The site on this target, a BLUF domain-containing protein, poses a mixed chemical problem. It combines nonpolar and aromatic side chains, which tend to favor burial, with charged groups that need either water or a polar partner. A binder has to accommodate both across a surface built from helix, strand and loop. Here the binder is a helical minibinder of 82 residues. Every structure and every effect described is a computed prediction, not a measurement.

Target sequence: MIYQLLYTSRSLFPRRHPSDVDIMTKALDRNLILGVTGCLLREEGGFCQVLEGARSTVRGLFEEIRQDSRHFSVVERVNRHVTERMFPRWSMAYGTLSMEDRAYLARLYAGEGRNLSVAFARVQRIAGAA

Starting binder sequence: GVRELLRELEGIFGSENAVWDFLIAYVFSYLAARGKMDRLRSLGEAADEEDLERKIVEELRRMTPEDIEEIKEAAVKKAASQ

Modelled complex:
């Protein structure tokens, strides 16, 4: 079983700032060591992220991320268990999130219950991971 | 060269900001897939956005013509999925 966690956060820096690459590079190194895969999508004010791996590992990593001063307003949006990874070849796939896609995802997070697979599938498509 | 690539990408995306959003994502993924962690760290150590753009251009200059064609194909795909 693979645990998947989708969460959002805010950034102190504007998009295209080098700090994004620094954050992503450090996360890539950590995810590889921990056996975590996922993606990070950048939008104007922050990030939308998926982490996948062993539940205890992903939950522990999420708690560390919540305490990291480089992120604000870290919010768990959805989680689930699946049999296969969405990003099996990527310790972290990177992409950008348009305002339209952010608004679409926000409606899914607010919706009643049955939008989990839709939210994860949309994130996978936006990330462009094969 | 790279100037021609940038002009073509601007034609595909319609704005300079969209071009750089795409290129930062593409070059990060390109280097990550090839395990080029030292070069990723160098990008993250850029002084500001303009320095990051300069470093991205240097990475593009190291790519083969085949890699450059793949960038164009990926850009068309990305723009079509918008």
């Amino acid at each position: 079983m693979i645990y998947q966690l989708l969460y959002t956060s805010r950034s102190l820096f504007p998009r295209r700032h080098p700090s994004d690459v620094d954050i992503m590079t450090k996360a890539l190194d950590r995810n590889l060591i921990l056996g975590v895969t996922g993606c990070l999508l950048r939008e104007e004010g922050g990030f939308c992220q998926v982490l996948e791996g062993a539940r205890s590992t992903v939950r522990g990593l999420f708690e560390e991320i919540r305490q990291d001063s480089r992120h604000f307003s870290v919010v768990e949006r959805v989680n689930r268990h699946v049999t296969e990874r969405m990003f099996p070849r990527w310790s972290m796939a990177y992409g950008t999130l348009s305002m339209e896609d952010r608004a679409y995802l926000a409606r899914l997070y607010a919706g009643e219950g049955r939008n989990l697979s839709v939210a994860f599938a949309r994130v996978q498509r936006i990330a462009g991971a094969a | 060269g790279v100037r021609e690539l940038l002009r073509e990408l601007e034609g595909i995306f319609g704005s300079e900001n969209a071009v750089w959003d795409f290129l930062i994502a593409y070059v990060f993924s390109y280097l990550a897939a090839r395990g080029k962690m030292d070069r990723l760290r160098s990008l993250g150590e850029a002084a500001d956005e303009e320095d990051l753009e300069r470093k991205i251009v240097e990475e593009l200059r190291r790519m083969t013509p085949e890699d450059i064609e793949e960038i164009k194909e990926a850009a068309v795909k990305k723009a079509a999925s918008q």

Each design makes one substitution in the running best, initially the starting binder, and is compared with it. Substitutions are always in the binder, and target residues are identified as such.

## Design 1: Leu40Ser

Leu40, in the binder's third helix, rests against target Thr25. Leu40Ser makes predicted binding much weaker, and leucine stays. The variant has no reliable bound pose to inspect, but a small polar side chain probably cannot replace the nonpolar cover that leucine provides.

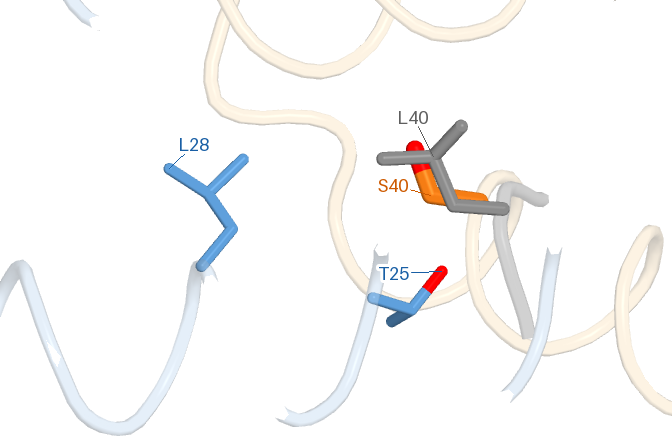
Leu40Ser beside target Thr25 and Leu28, with the old side chain in gray, the new one in orange and target residues in blue. Each close-up shows one of several predicted models, with close polar atoms joined by dashes; the text follows the consensus of the predictions, so the two can differ.

## Design 2: Asn17Ser

Asn17, in the second helix, lies against target Arg16. If Asn17Ser is applied, binding is expected to go down, so asparagine remains. Serine only grazes the arginine, and a new contact between binder Glu49 and that residue does not compensate. Serine seems too short for this position.

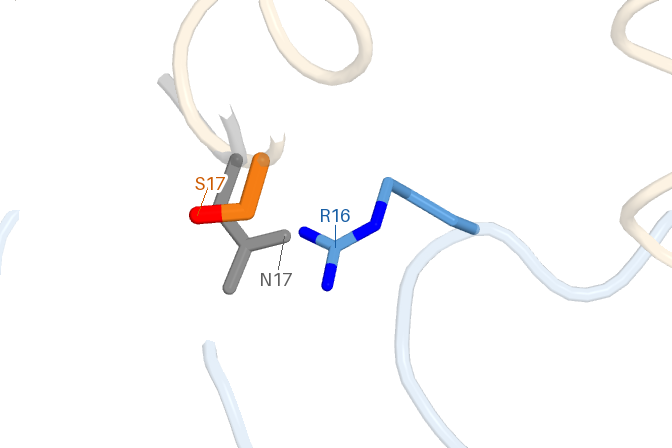
Asn17Ser beside target Arg16.

## Design 3: Glu49Asp

Glu49, in the fourth helix, contacts target His17. As a variant of the running best, Glu49Asp is a much weaker predicted binder and is set aside. It cannot be placed on the target with confidence. Since the charge is unchanged, the trouble may lie in holding a carboxylate closer to the binder's backbone.

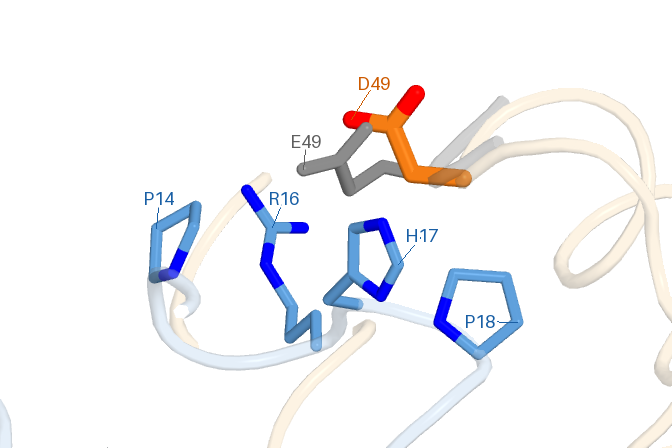
Glu49Asp with target Pro14, Arg16, His17 and Pro18.

## Design 4: Leu43Val

Leu43, in the third helix, lightly brushes target Pro18 and Val21. When you put Leu43Val into the binder, predicted affinity falls sharply, and leucine is retained. No dependable pose emerges, and the faint original contacts do not explain so large a loss. Valine's lower preference for helices may contribute.

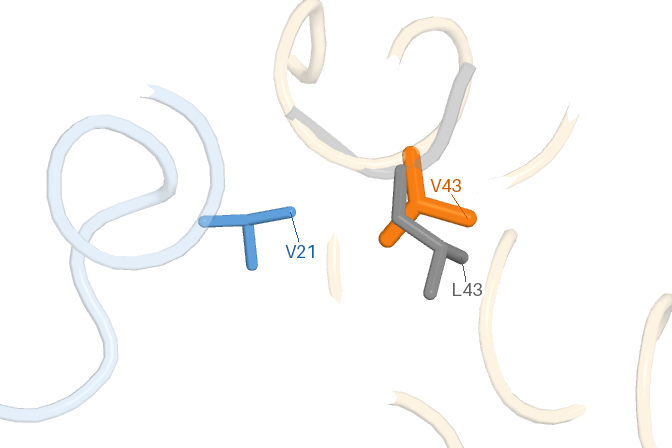
Leu43Val beside target Val21.

## Design 5: Glu49Ser

Glu49Ser puts a small, neutral side chain in place of the glutamate that touches target His17. It makes predicted binding stronger, and this design becomes the running best.

Ser49 forms a hydrogen bond to the backbone of target Arg16, while binder Phe28 loses contact with target Thr25 and Met92. A short hydroxyl side chain plausibly suits this loop backbone better than either carboxylate does.

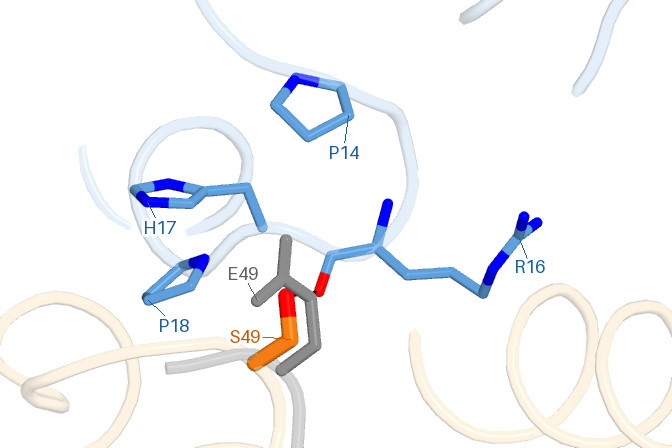
Glu49Ser with target Pro14, Arg16, His17 and Pro18.

## Design 6: Leu40Ser

With Ser49 in place, binder Leu40 still meets target Thr25. If Leu40Ser is applied to this background, modelled binding goes down steeply, so the running best stands. Ser40 has a backbone hydrogen bond with target Thr25, but binder Trp20 loses contact with target Arg16. The hydrogen bond appears to be a poor exchange for nonpolar bulk.

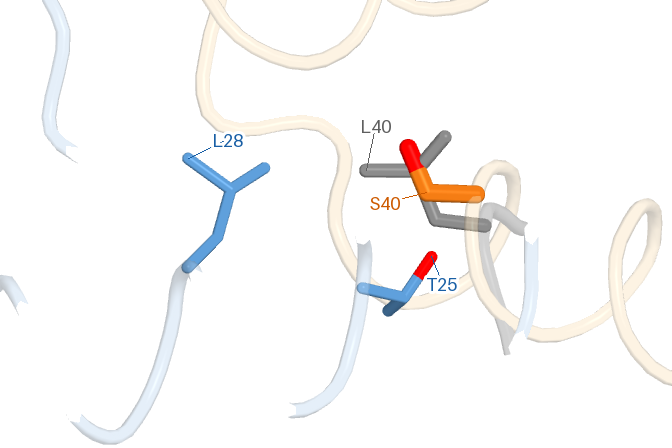
Leu40Ser with target Thr25 and Leu28.

## Design 7: Ser49Pro

Ser49 links the fourth helix to the backbone of target Arg16 through a hydrogen bond. The Ser49Pro variant is a weaker predicted binder, and serine stays. Proline lies against target Arg16, His17 and Pro18 but cannot donate a hydrogen bond. At this position, the specific polar interaction seems worth more than broader contact.

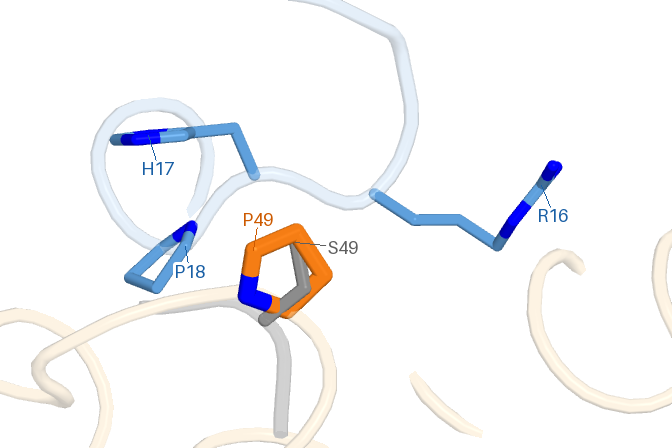
Ser49Pro with target Arg16, His17 and Pro18.

## Design 8: Ala46Trp

Ala46 sits in the loop between the third and fourth helices, against target Pro18. When you introduce Ala46Trp, computed affinity falls greatly, and alanine is kept. The bound arrangement becomes uncertain. A likely reading is that an indole ring cannot fit where a methyl group meets the target.

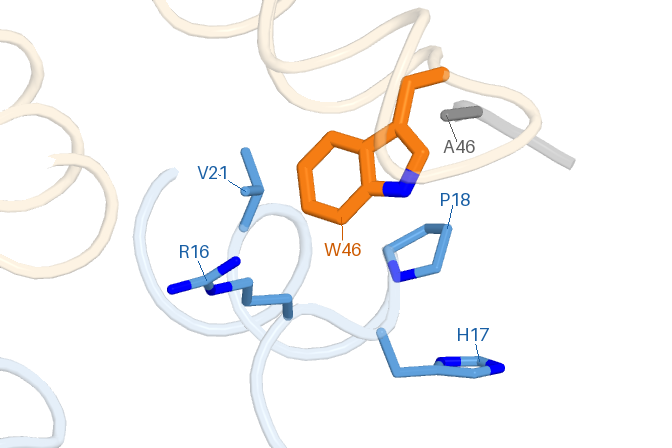
Ala46Trp with target Arg16, His17, Pro18 and Val21.

## Design 9: Phe28Ile

Phe28, in the second helix, now contacts target Met24, Leu28 and Tyr94. Phe28Ile makes modelled binding stronger and joins Ser49 in the running best.

Isoleucine keeps target Met24 and Tyr94 as partners and exchanges target Leu28 for Val21. Binder Met37 and Arg41 also gain contact with target Thr25. The smaller side chain, still nonpolar, may let the neighboring third helix settle more closely against the target.

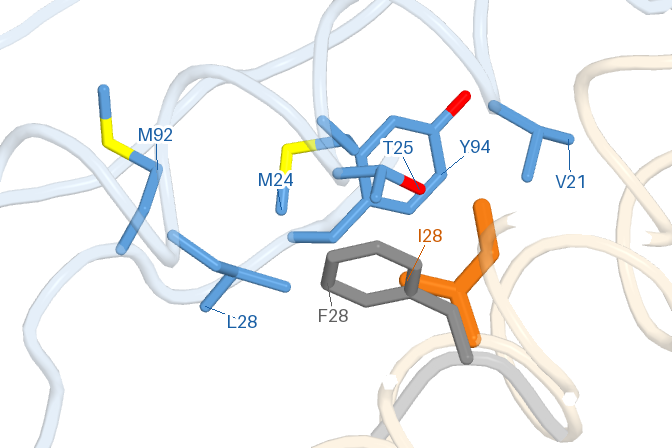
Phe28Ile with target Val21, Met24, Thr25, Leu28, Met92 and Tyr94.

## Design 10: Gln82Glu

Gln82, at the binder's C terminus, just reaches target Ser98. If Gln82Glu is applied, predicted binding stays about flat, and the substitution is not carried forward. Glutamate finds no lasting partner on the target, so its added charge probably remains in water.

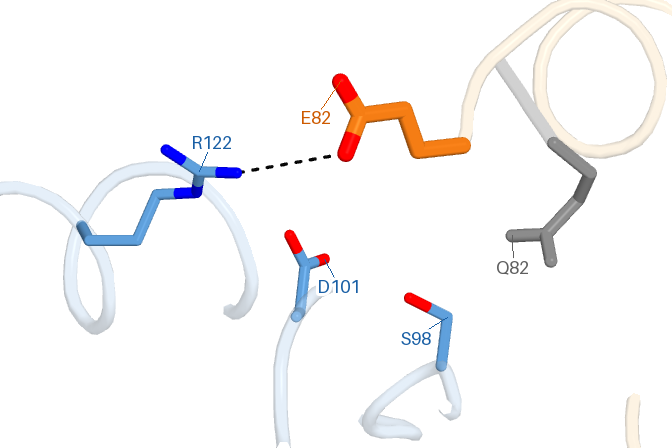
Gln82Glu with target Ser98, Asp101 and Arg122.

## Design 11: Leu40Arg

In the running best, Leu40 leans on target Val21. The Leu40Arg variant is predicted to be a far weaker binder and is dropped.

Arginine contacts target Thr25 and forms a salt bridge with target Asp29, and binder Asn17 gains a hydrogen bond to target Arg16. However, binder Ile28 parts from target Tyr94, and binder Met37 from target Thr25 and Leu28. Accommodating the charge apparently costs more in nonpolar packing than the new bonds return.

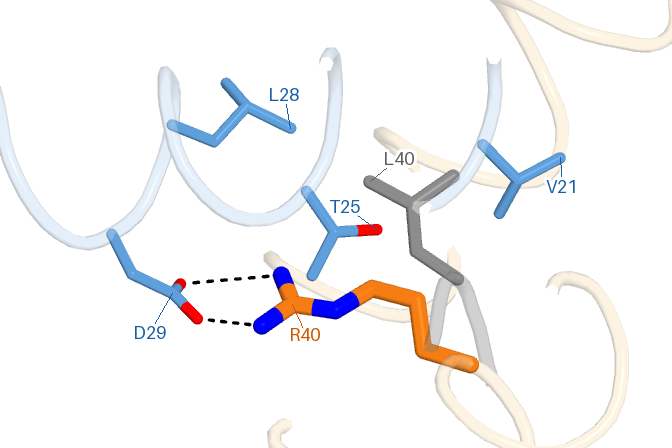
Leu40Arg with target Val21, Thr25, Leu28 and Asp29.

## Design 12: Asp21Tyr

Asp21, in the second helix, lies against target Arg15 and Arg16 and forms salt bridges with them. When you put in Asp21Tyr, predicted affinity falls steeply, so aspartate stays.

Tyrosine still touches the arginines but cannot pair with their charges. Binder Glu53 gains a salt bridge to target Arg16, and binder Asn17 trades packing on that arginine for a hydrogen bond, while binder Leu52 loses target Val21. These rearrangements do not seem to replace a well-placed carboxylate.

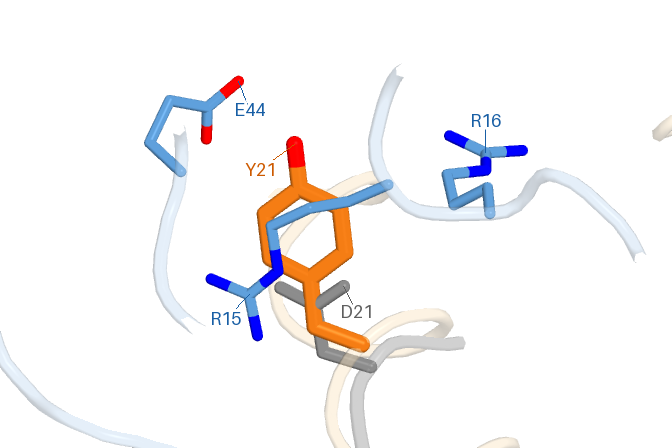
Asp21Tyr with target Arg15, Arg16 and Glu44.

## Design 13: Ser29Asn

Ser29, in the second helix, makes only glancing contact with target Trp90 and Tyr94. Ser29Asn makes computed binding stronger and enters the running best alongside Ile28 and Ser49.

Asparagine settles against both aromatic residues and hydrogen bonds to the backbone of target Tyr94, although binder Lys78 loses its hydrogen bond to target Thr96. The longer amide side chain probably spans a gap to the target's strand that serine leaves open.

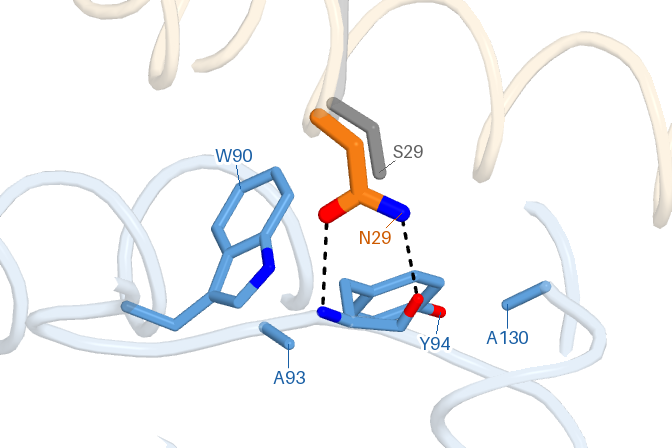
Ser29Asn with target Trp90, Ala93, Tyr94 and Ala130.

## Design 14: Gly44Leu

Gly44, in the third helix, skims target Pro18, Val21 and Asp22. If Gly44Leu is applied, binding is expected to go down sharply, and glycine remains.

Leucine presses on target Val21 and Asp22. Binder Asn17, Asp21 and Leu40 gain contacts with target Arg16, Thr96 and Val21, respectively, but binder Ile28 loses target Val21. The added bulk may act as a wedge that shifts the binder into a poorer fit.

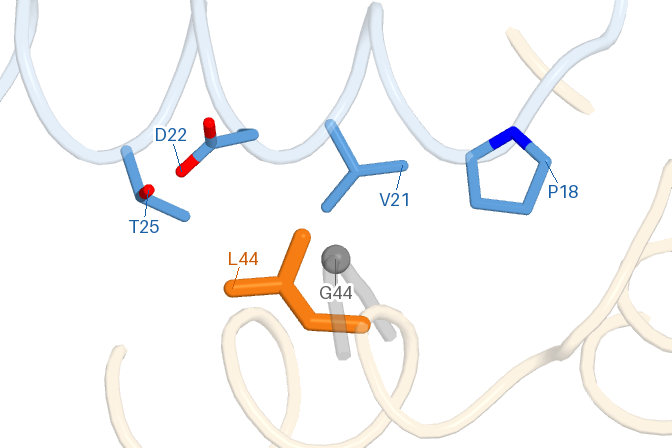
Gly44Leu with target Pro18, Val21, Asp22 and Thr25.

## Design 15: Ala32Arg

Ala32, in the second helix, touches target Leu28. As a variant of the running best, Ala32Arg is a much weaker predicted binder and is not kept.

Arginine retains that contact, reaches target Trp90 and hydrogen bonds to the backbone of target Met92. Meanwhile, binder Asn29 and Ala33 lose target Trp90, and binder Met37 loses target Thr25. The long side chain appears to make its contacts by displacing its neighbors.

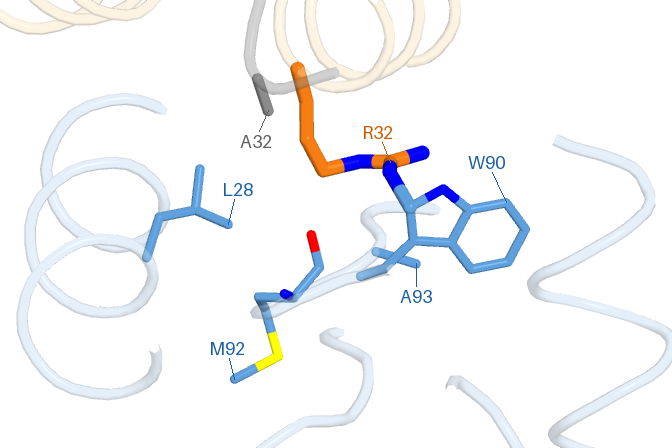
Ala32Arg with target Leu28, Trp90, Met92 and Ala93.

## Design 16: Leu40Asn

Leu40 now makes only light contact with target Val21, Thr25 and Leu28. When you introduce Leu40Asn, modelled affinity falls greatly, and leucine stays. Asparagine does sit against target Thr25, and it resembles leucine in shape, so the likely cost is placing a polar amide in largely nonpolar surroundings.

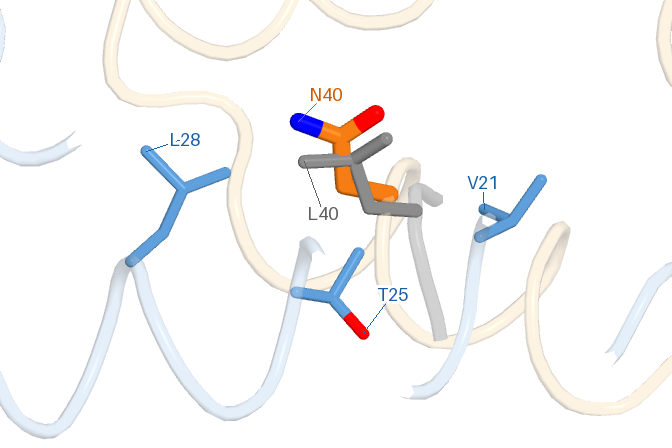
Leu40Asn with target Val21, Thr25 and Leu28.

## Design 17: Leu40Met

Leu40Met puts a flexible thioether in place of the leucine that brushes target Val21, Thr25 and Leu28. It makes little difference to predicted binding, and the running best is unchanged. Methionine lightly touches the same residues plus target Met24. Set against serine, arginine and asparagine, this suggests that the position needs nonpolar bulk more than an exact shape.

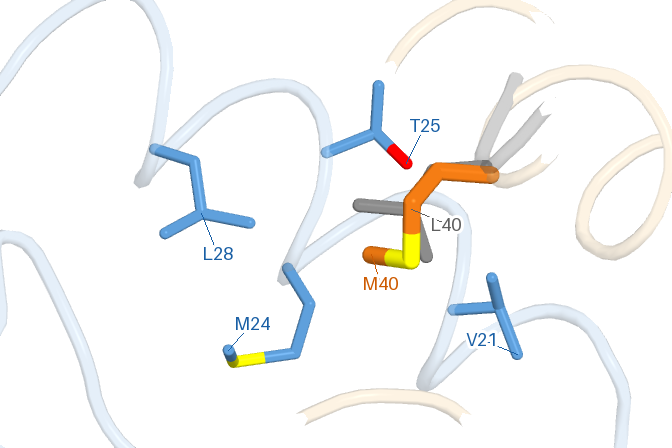
Leu40Met with target Val21, Met24, Thr25 and Leu28.

## Design 18: Asn17Gln

Binder Asn17 still rests on target Arg16. If Asn17Gln is applied, computed binding stays roughly level, and asparagine is retained. Glutamine preserves the arginine contact, though binder Ala33 loses target Trp90. Either amide seems to have the reach that serine lacks.

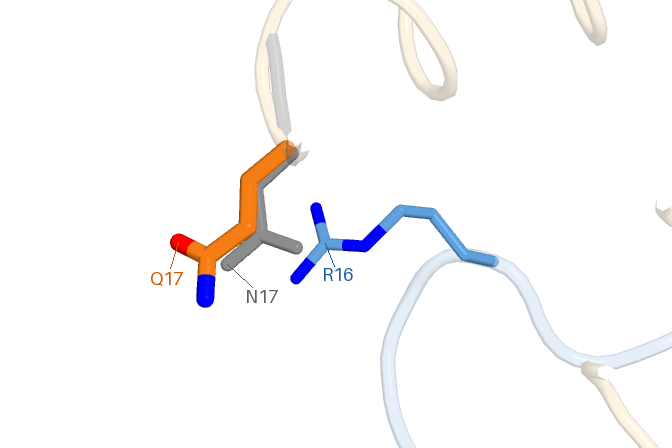
Asn17Gln beside target Arg16.

## Design 19: Glu69Ala

Glu69, in the fifth helix, has no persistent contact with the target. The Glu69Ala variant is predicted to be about as effective a binder, and glutamate stays. Alanine finds no partner either, presumably because the position lies away from the interface.

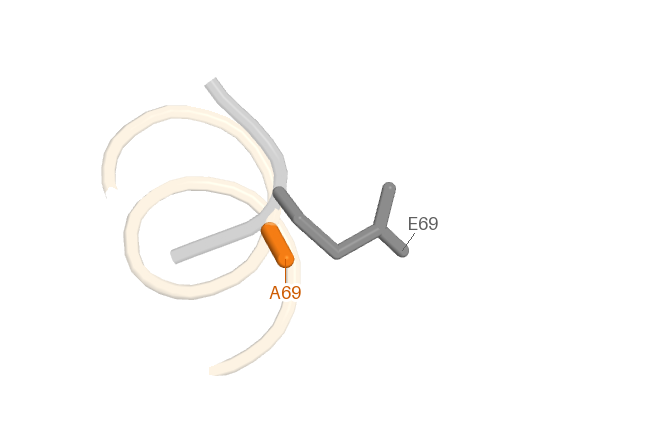
Glu69Ala, with no target residue near enough to be drawn.

## The overall best design

The best design is design 13, which carries Phe28Ile, Ser29Asn and Glu49Ser. It is predicted to bind far better than the starting binder, and its interface is modelled with confidence.

Final binder sequence: GVRELLRELEGIFGSENAVWDFLIAYVINYLAARGKMDRLRSLGEAADSEDLERKIVEELRRMTPEDIEEIKEAAVKKAASQ

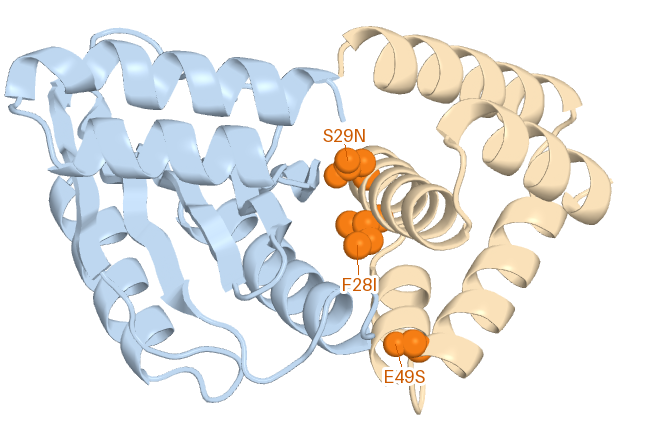
The whole final complex, with the target in pale blue, the binder in pale orange and the side chains that differ from the start as orange spheres.

## What this target wants from a binder

At the target's Arg15 and Arg16, the predictions favor a carboxylate at binder position 21. An amide at position 17, either asparagine or glutamine, supports it by lying against target Arg16. Binder Trp20 and Ile24 also contact that arginine, and binder Arg41 pairs with target Asp29, though no substitution tests these positions.

Along the target helix bearing Val21, Met24, Thr25 and Leu28, the predictions favor medium-sized nonpolar side chains: isoleucine over phenylalanine at binder position 28, leucine or methionine at 40, and leucine over valine at 43. Where target backbone is within reach, they favor compact, neutral hydrogen bonders, with binder Asn29 meeting target Tyr94 and binder Ser49 meeting target Arg16.

The predictions argue against polar or charged residues at binder position 40, acids or proline at 49, and the bulky replacements tried at Ala32, Gly44 and Ala46. A new contact seems to help only when the surrounding fit survives it, and the substitutions at outlying positions 69 and 82 leave predicted binding about where it is.